User: The target is a replication protein from Bacillaceae, possibly just one domain of it, with this sequence: MAKYRMIQTNFWTNPIVSEEMTPEDKYFFLYLLTNPHTTQIGIYRITKKQMAFDTGYSIETIHSLMDRMDRHHDVIRYNPDTRELAIKNWGKYNLHKGGKPINDCIISELQEVQDTSLIPYI

The starting binder is an antibody Fv: VH: EVQLVQSGAEVKKPGESLKISCKGSGYSFTSRPISWVRQMPGKGLEWMGFIRPSSGRTNYAPSFQGQVTISADKSISTAYLQWSSLKASDTAMYYCARHARLGHSYVLASWGQGTLVTVSS VL: DIQMTQSPSSLSASVGDRVTITCRASQSISSHLAWYQQKPGKAPKLLIYAASSLQSGVPSRFSGSGSGTDFTLTISSLQPEDFATYYCQQNLMSPKTFGQGTKVEIK

Predicted complex (target, then binder):
């Protein structure tokens, strides 16, 4: 699990976030960008049940938030069969610090992706 | 001011193809989704689906999935609704509507004038 | 899918009457409900968003209330131009379903 996740402050100036997202949408998108299951590459496994537990929302509310993030805002992809979530344009929101340990982590994480069709989104 | 101008009324026979249009002006066309809404004669409104023109991403109501195609040409600020093979049951008024965020809600704030499609043998 | 059920399907009323239309969602939609007015031969027009907020240019005799599953549109004193069909719509998630409509007719 990630110990911390840095996010660029331009999250707040992204037109989708600033102009289209409700406060609830912003909170949930920040959760998806920063929770302990996140990875260096921005593709990670998580269940909707875990999202409900982490955020305190009901499972029904999580379904609606995920639908809005995926279909309305077009900022994620989620494979319900593999339980893999991809953040579209991940590098826009997260700073990748270089160096051998980070690069080795990225290579290892990419090799573990089950639904490789998610990789172009990041 | 936001305007959505739809193509004119159509009279068609079963089995024919059809593509109707909705041209948006007075706003950044790619910034907001466009929905299509069906209204059969004497009936209520049915949400068919929407498109986000910036990406071309579409979302359909289940009863319309595979029955119609929603598309957009962002170079001319136009959304489309298309049938490959019309049925008599496709006879209806079709509206396009632009999404807007008002407060914490996503609503159909601006509507086209409607396109009447009549399909009869 | 979230089903939206309006009641009544039609009603007859006189100018000056107080009119109440209800909309019920099959599951909680919080306050993600809009009301639209449609006159014959015209496109729908947004009246109320977020369950209770009045759209710009809509007369104050229109009001909306409710949260969760039960919602109400009220016209406090019906005017001649208010004879129309009214639709609720949930906009919490796809598909963005409409109620079946309530036709308000002259008594």
């Amino acid at each position: 699990m990630a110990k911390y996740r840095m996010i660029q402050t331009n999250f707040w100036t992204n037109p989708i976030v600033s102009e289209e997202m409700t406060p609830e949408d912003k909170y949930f998108f920040l959760y998806l960008l920063t929770n302990p299951h996140t990875t260096q590459i921005g593709i990670y496994r998580i269940t909707k049940k875990q999202m409900a537990f982490d955020t305190g929302y009901s499972i029904e509310t999580i379904h609606s938030l995920m639908d809005r993030m995926d279909r309305h805002h077009d900022v994620i992809r989620y494979n319900p069969d593999t339980r893999e979530l991809a953040i579209k344009n991940w590098g826009k929101y997260n700073l990748h610090k270089g160096g051998k340990p980070i690069n080795d982590c990225i290579i290892s994480e990419l090799q573990e992706v089950q639904d490789t069709s998610l990789i172009p989104y990041i | 001011e936001v305007q959505l101008v739809q193509s004119g009324a159509e009279v068609k026979k079963p089995g024919e193809s059809l593509k109707i249009s909705c041209k948006g002006s007075g706003y950044s066309f790619t910034s907001r989704p466009i929905s299509w809404v069906r209204q059969m004669p004497g009936k209520g409104l049915e949400w068919m689906g929407f498109i986000r023109p910036s990406s071309g991403r579409t979302n359909y109501a289940p009863s319309f999935q595979g029955q119609v195609t929603i598309s957009a040409d962002k170079s001319i600020s136009t959304a489309y609704l298309q049938w490959s093979s019309l049925k008599a049951s496709d006879t209806a008024m079709y509206y396009c509507a632009r999404h807007a965020r008002l407060g914490h809600s996503y609503v159909l704030a601006s509507w086209g004038q409607g396109t009447l499609v009549t399909v009869s043998s | 899918d979230i089903q939206m059920t309006q009641s009544p399907s039609s009603l007859s009323a006189s100018v000056g009457d107080r009119v109440t239309i209800t909309c019920r969602a099959s599951q909680s939609i919080s306050s993600h409900l809009a009301w639209y007015q449609q006159k014959p031969g015209k496109a729908p027009k947004l009246l109320i968003y977020a369950a209770s907020s009045l759209q710009s240019g809509v007369p104050s005799r229109f009001s909306g209330s409710g949260s969760g599953t039960d919602f109400t549109l009220t016209i406090s004193s019906l005017q001649p131009e208010d004879f129309a069909t009214y639709y609720c719509q949930q906009n919490l998630m796809s598909p963005k379903t409409f109620g079946q409509g309530t036709k308000v007719e002259i008594k």

What does the site look like?

Model: It is largely helical. One side offers acidic Glu19, Glu20 and Asp25 around Met21 and Thr22. The other runs from Ser64 to Arg77, mixing aspartates and arginines around His72. Binder residues carry HC or LC for heavy or light chain and are numbered sequentially along each; unprefixed residues are the target's. All structures here are modeled, so every binding effect is a prediction, not a measurement.

User: Might a mutant with HC p.Arg101Tyr and HC p.His104Asn be expected to bind more poorly?

Model: No, it should bind better, and it becomes the running best. In CDR-H3, HC Arg101 lies against Met21 and Thr22, hydrogen-bonding to the Met21 backbone. Tyrosine instead rests on Glu20 and Thr22 and bonds to the Thr22 backbone, so a polar ring may suit this loop. HC 104 only grazes Thr22 and Pro23 either way. HC Arg52 gains a salt bridge to Glu20, while some packing elsewhere disappears. Neither substitution can take sole credit.

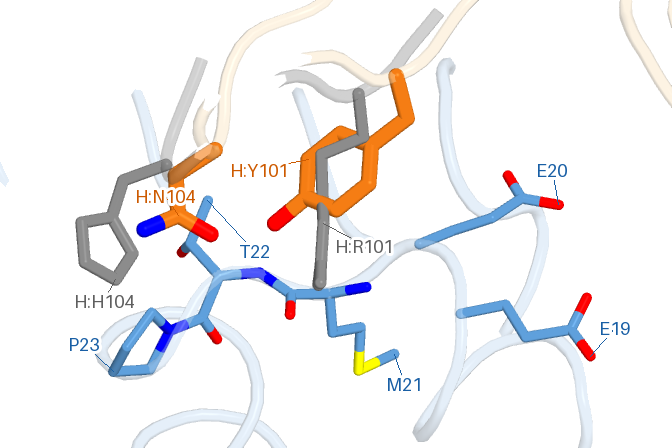
HC p.Arg101Tyr and HC p.His104Asn beside Glu19 through Pro23, with old side chains gray, new ones orange and target residues blue. Here and below, any dashes link polar atoms that lie close in one sampled model; the text follows the consensus of the predictions, so the two can differ.

User: Evaluate HC p.Pro33Leu against the running best.

Model: It probably outperforms that design, and it is carried forward. HC Pro33 in CDR-H1 has no steady contact by this stage, whereas leucine packs against His72, plausibly because its longer nonpolar side chain reaches the ring. HC Phe50 also regains Arg71, although HC Arg32 loses its salt bridge to Glu20.

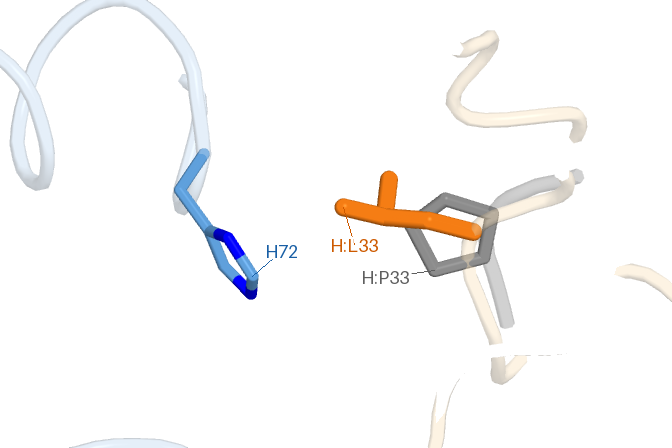
HC p.Pro33Leu beside His72.

User: Suppose HC p.Ser31Arg and LC p.His32Phe were present. Would binding be poorer?

Model: No, the prediction is better binding, and both join the running best. HC Ser31 hardly reaches Glu20, but arginine lies against Pro15 and forms a salt bridge with Glu19. In CDR-L1, phenylalanine packs on Thr22 where histidine has no stable contact. HC Arg32 also pairs with Glu19, and LC Lys96 hydrogen-bonds to His72. Charge matching and added packing may both contribute.

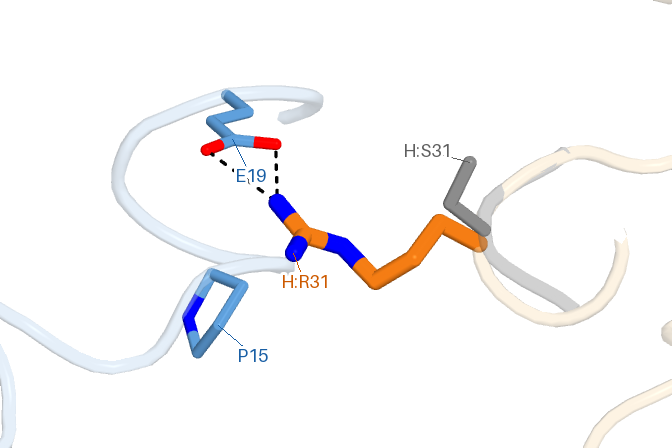
HC p.Ser31Arg with Pro15 and Glu19.

User: Does the HC p.Val107Gly mutant outperform the running best?

Model: No, it is predicted to fall far behind, so valine stays. Neither residue steadily touches the target. Yet HC Tyr101 loses its packing on Thr22 and the hydrogen bonds it now makes to the Met21 and Thr22 backbone, despite new packing elsewhere. Valine may support the shape of CDR-H3, which flexible glycine would loosen.

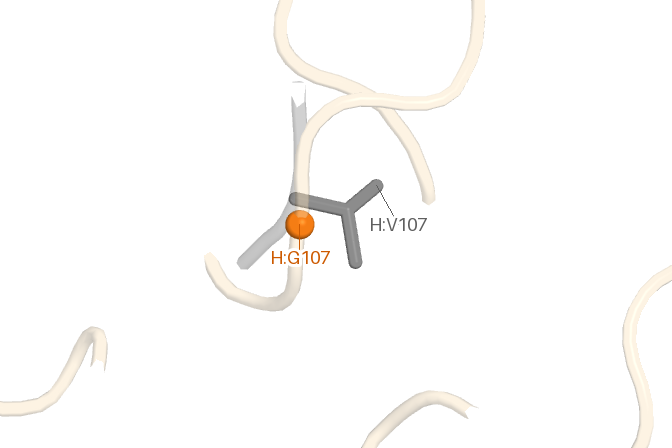
HC p.Val107Gly, with no target residue near enough to draw.

User: Do HC p.Arg31Gly and HC p.Arg52Lys improve recognition?

Model: No, predicted recognition worsens sharply, and both are dropped. Glycine gives up Pro15 and the Glu19 salt bridge. In CDR-H2, lysine keeps the Glu20 salt bridge but moves its backbone partner from His72 to His73. HC Arg32 also loses Glu19, and HC Ser55 loses Asp74. New LC contacts with Glu60 and Thr61 suggest a shifted pose, for which either substitution could be responsible.

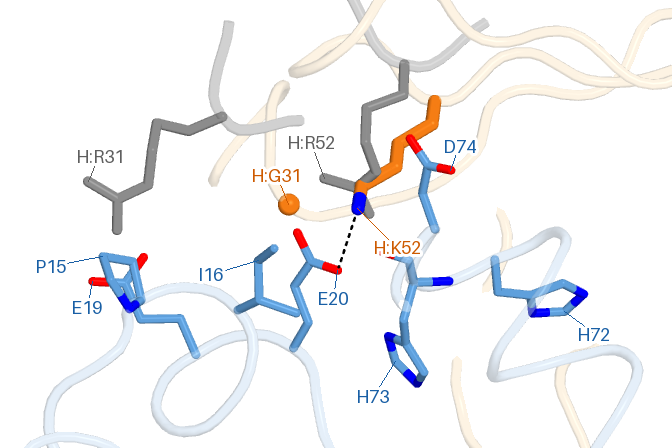
HC p.Arg31Gly and HC p.Arg52Lys near Pro15, Glu19, Glu20, His72 and His73.

User: Should we expect poorer binding with HC p.Asn104Ala?

Model: Yes, poorer binding is expected, so asparagine remains. In the running best it packs against Pro23, while the smaller alanine only brushes Thr22. HC Tyr101 also loses its hydrogen bond to the Thr22 backbone, suggesting that asparagine helps seat the loop.

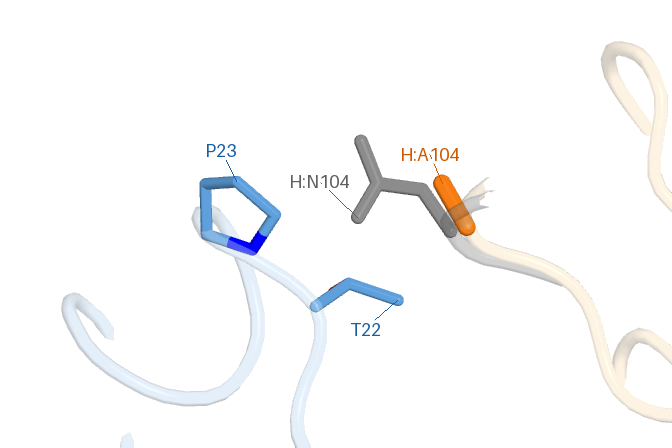
HC p.Asn104Ala beside Thr22 and Pro23.

User: How does a mutant with HC p.Asn59Glu and LC p.Ser94Lys compare?

Model: It probably underperforms the running best by a wide margin and is set aside. HC Asn59 normally rests on Arg71, and LC Ser94 hydrogen-bonds through its backbone to Asp67. The new charges look complementary on paper, but the mutant has no reliable modeled pose. Longer side chains might crowd this patch, though no contacts are available to confirm that.

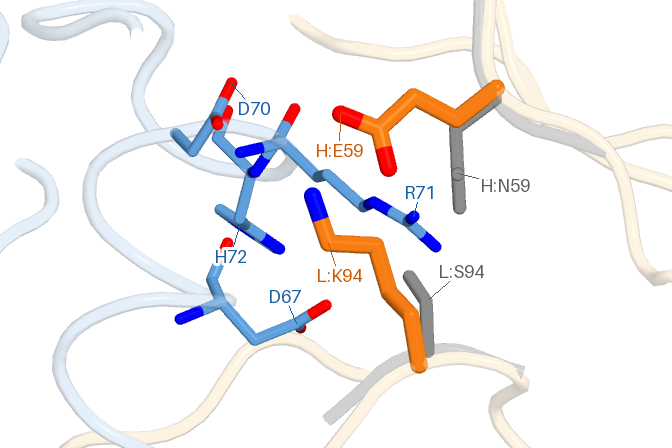
HC p.Asn59Glu and LC p.Ser94Lys overlaid on the earlier pose, near Asp67, Asp70, Arg71 and His72.

User: If HC p.Leu33Ile and LC p.Leu92Pro were present, would this be a poorer binder?

Model: Yes, a much poorer one in the prediction, and both leucines stay. Isoleucine still packs on His72. In CDR-L3, LC Leu92 lies against Ser64 and hydrogen-bonds through its backbone to Arg68; proline trades these for packing on Arg68 and His72. Its rigid ring may reshape the loop, but isoleucine's different branching could also matter.

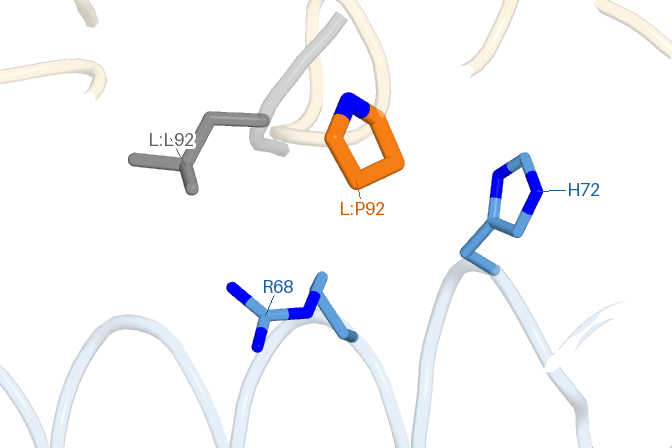
LC p.Leu92Pro near Arg68 and His72, with the old binder overlaid on the new pose.

User: Does a mutant with HC p.Arg32Lys and HC p.Tyr106Lys beat the running best?

Model: No, it is expected to do far worse and is discarded. HC Arg32 forms salt bridges with Glu19 and Glu20. HC Tyr106 spans the site, packing on Thr22 and His72 and hydrogen-bonding to Asp25 and the Glu20 backbone. The mutant cannot be placed with confidence. Lysine preserves the charge at HC 32 but offers no ring at HC 106, which may be the greater loss.

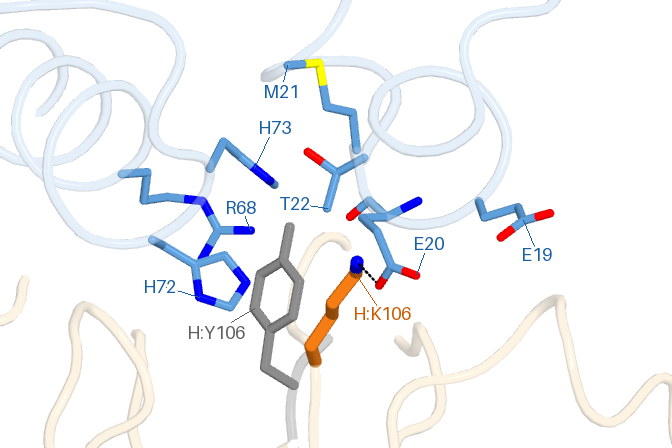
HC p.Tyr106Lys amid Glu19 through Thr22, Arg68, His72 and His73.

User: Does HC p.Arg32Pro confer improved recognition?

Model: No, predicted recognition is about the same, and the running best keeps arginine. Proline loses the salt bridges to Glu19 and Glu20 and makes no lasting contact. However, HC Arg31 picks up Glu20, so a neighboring positive charge seems able to cover this acidic patch.

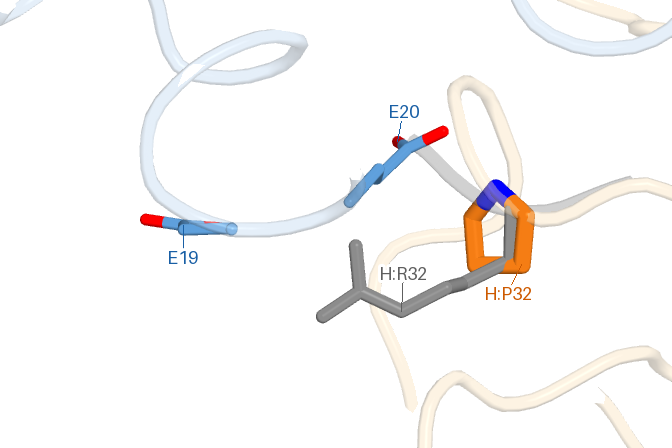
HC p.Arg32Pro near Glu19 and Glu20.

User: Might HC p.Tyr106His bind more poorly?

Model: Yes, far poorer binding is expected, so tyrosine stays. No dependable pose emerges. Histidine is aromatic and can hydrogen-bond, but it is shorter and probably cannot reach Asp25 and the Glu20 backbone while packing against Thr22 and His72. Here the loss traces to HC 106 alone.

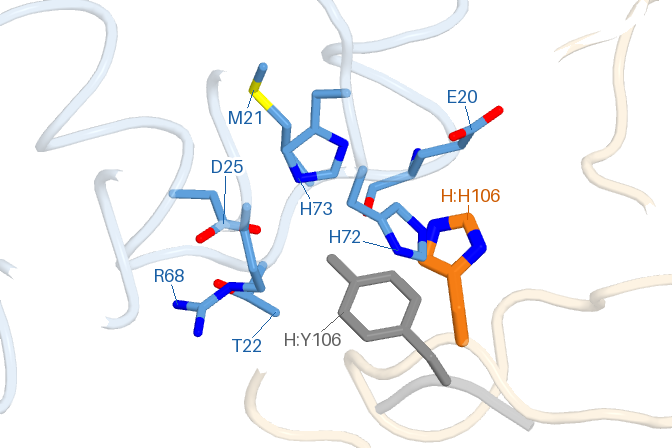
HC p.Tyr106His overlaid on the earlier pose, near Glu20, Thr22, Asp25 and His72.

User: Evaluate HC p.Tyr101Phe together with HC p.Tyr106Phe.

Model: The pair probably falls far short of the running best and is not kept. The model finds no convincing placement. Phenylalanine retains each ring but lacks the hydroxyl, so hydrogen bonds to Asp25 and the backbone from Glu20 to Thr22 are plausibly what is missed. Which tyrosine matters more is unresolved.

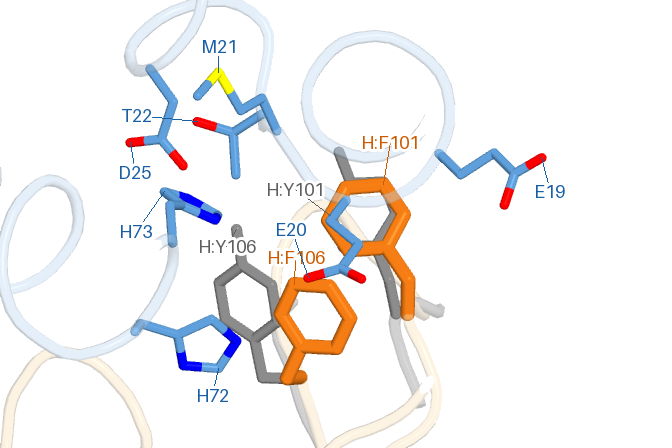
HC p.Tyr101Phe and HC p.Tyr106Phe overlaid on the earlier pose, near Glu19 through Thr22, Asp25 and His72.

User: Suppose we had HC p.Arg32Lys with HC p.Asn59Gln. Would binding suffer?

Model: Yes, greatly, according to the prediction, and neither is retained. The original residues engage Glu19 and Glu20 from HC 32 and Arg71 from HC 59, whereas the mutant's pose is uncertain. Since HC 32 tolerates proline, suspicion falls on the longer glutamine, echoing the earlier glutamate. Still, lysine is never tested alone and could be harmful itself.

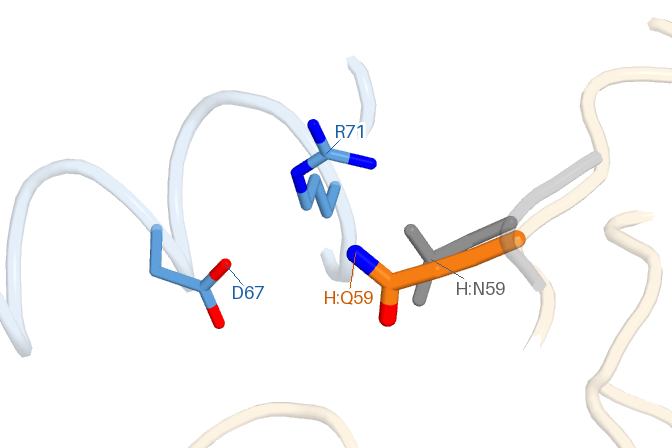
HC p.Asn59Gln near Asp67 and Arg71.

User: Does a mutant with HC p.Arg31Tyr and LC p.Leu92Gly outperform the running best?

Model: No, it is predicted to do far worse, so both are dropped. Tyrosine lies over Pro15, Glu19 and Glu20 but cannot form arginine's salt bridge. Glycine swaps leucine's Ser64 packing and Arg68 bond for a backbone hydrogen bond to Ser64. HC Arg32 loses Glu19 and HC Ser55 loses Asp74, despite gains elsewhere. Lost charge, lost bulk or both could be responsible.

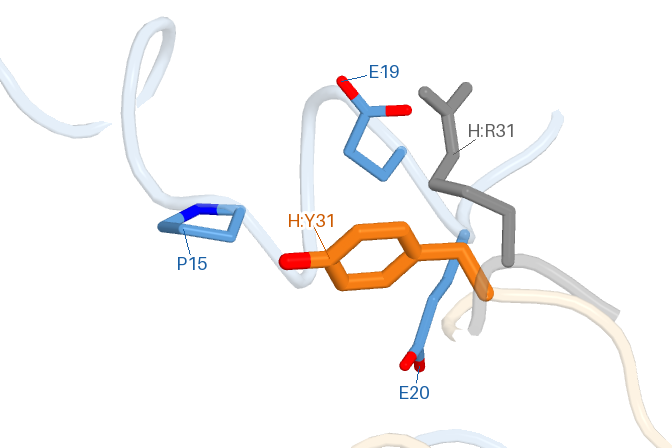
HC p.Arg31Tyr near Pro15, Glu19 and Glu20, with the old binder overlaid on the new pose.

User: Which design is best overall?

Model: The one combining HC p.Ser31Arg, HC p.Pro33Leu, HC p.Arg101Tyr, HC p.His104Asn and LC p.His32Phe. It is predicted to bind far better than the start, with moderate confidence in its interface. Its sequence is: VH: EVQLVQSGAEVKKPGESLKISCKGSGYSFTRRLISWVRQMPGKGLEWMGFIRPSSGRTNYAPSFQGQVTISADKSISTAYLQWSSLKASDTAMYYCARHAYLGNSYVLASWGQGTLVTVSS VL: DIQMTQSPSSLSASVGDRVTITCRASQSISSFLAWYQQKPGKAPKLLIYAASSLQSGVPSRFSGSGSGTDFTLTISSLQPEDFATYYCQQNLMSPKTFGQGTKVEIK

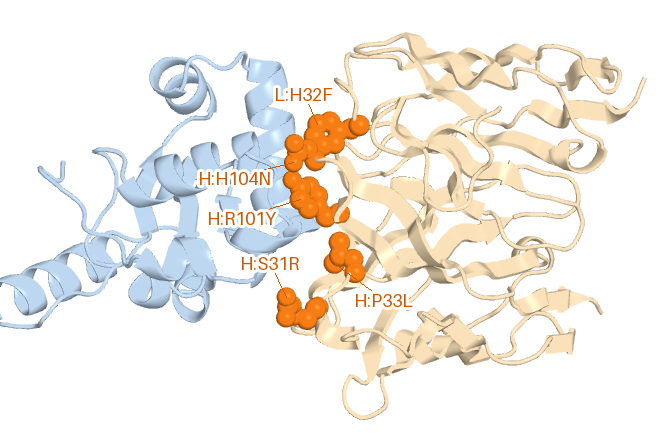
The whole final complex, with the target pale blue, the binder pale orange and side chains changed from the start as orange spheres.

User: What does this target want from a binder?

Model: The predictions favor tyrosine at HC 106, spanning Thr22 and His72, and at HC 101, along the target's backbone, with HC Asn104 and HC Val107 apparently supporting that loop. They favor positive charge facing Glu19 and Glu20, as in HC Arg31 and HC Arg52, while HC Arg32 is replaceable by proline. Nonpolar packing comes from HC Leu33 on His72, LC Phe32 on Thr22 and LC Leu92 on Ser64. HC Ser55 and HC Arg57 supply polar partners for Asp74, though neither is varied.

The clearest things to avoid are histidine at HC 106, glycine at HC 107 and alanine at HC 104. On weaker evidence from paired substitutions, the predictions also disfavor removing the tyrosine hydroxyls, lengthening HC 59, losing the charge at HC 31, and placing proline or glycine at LC 92.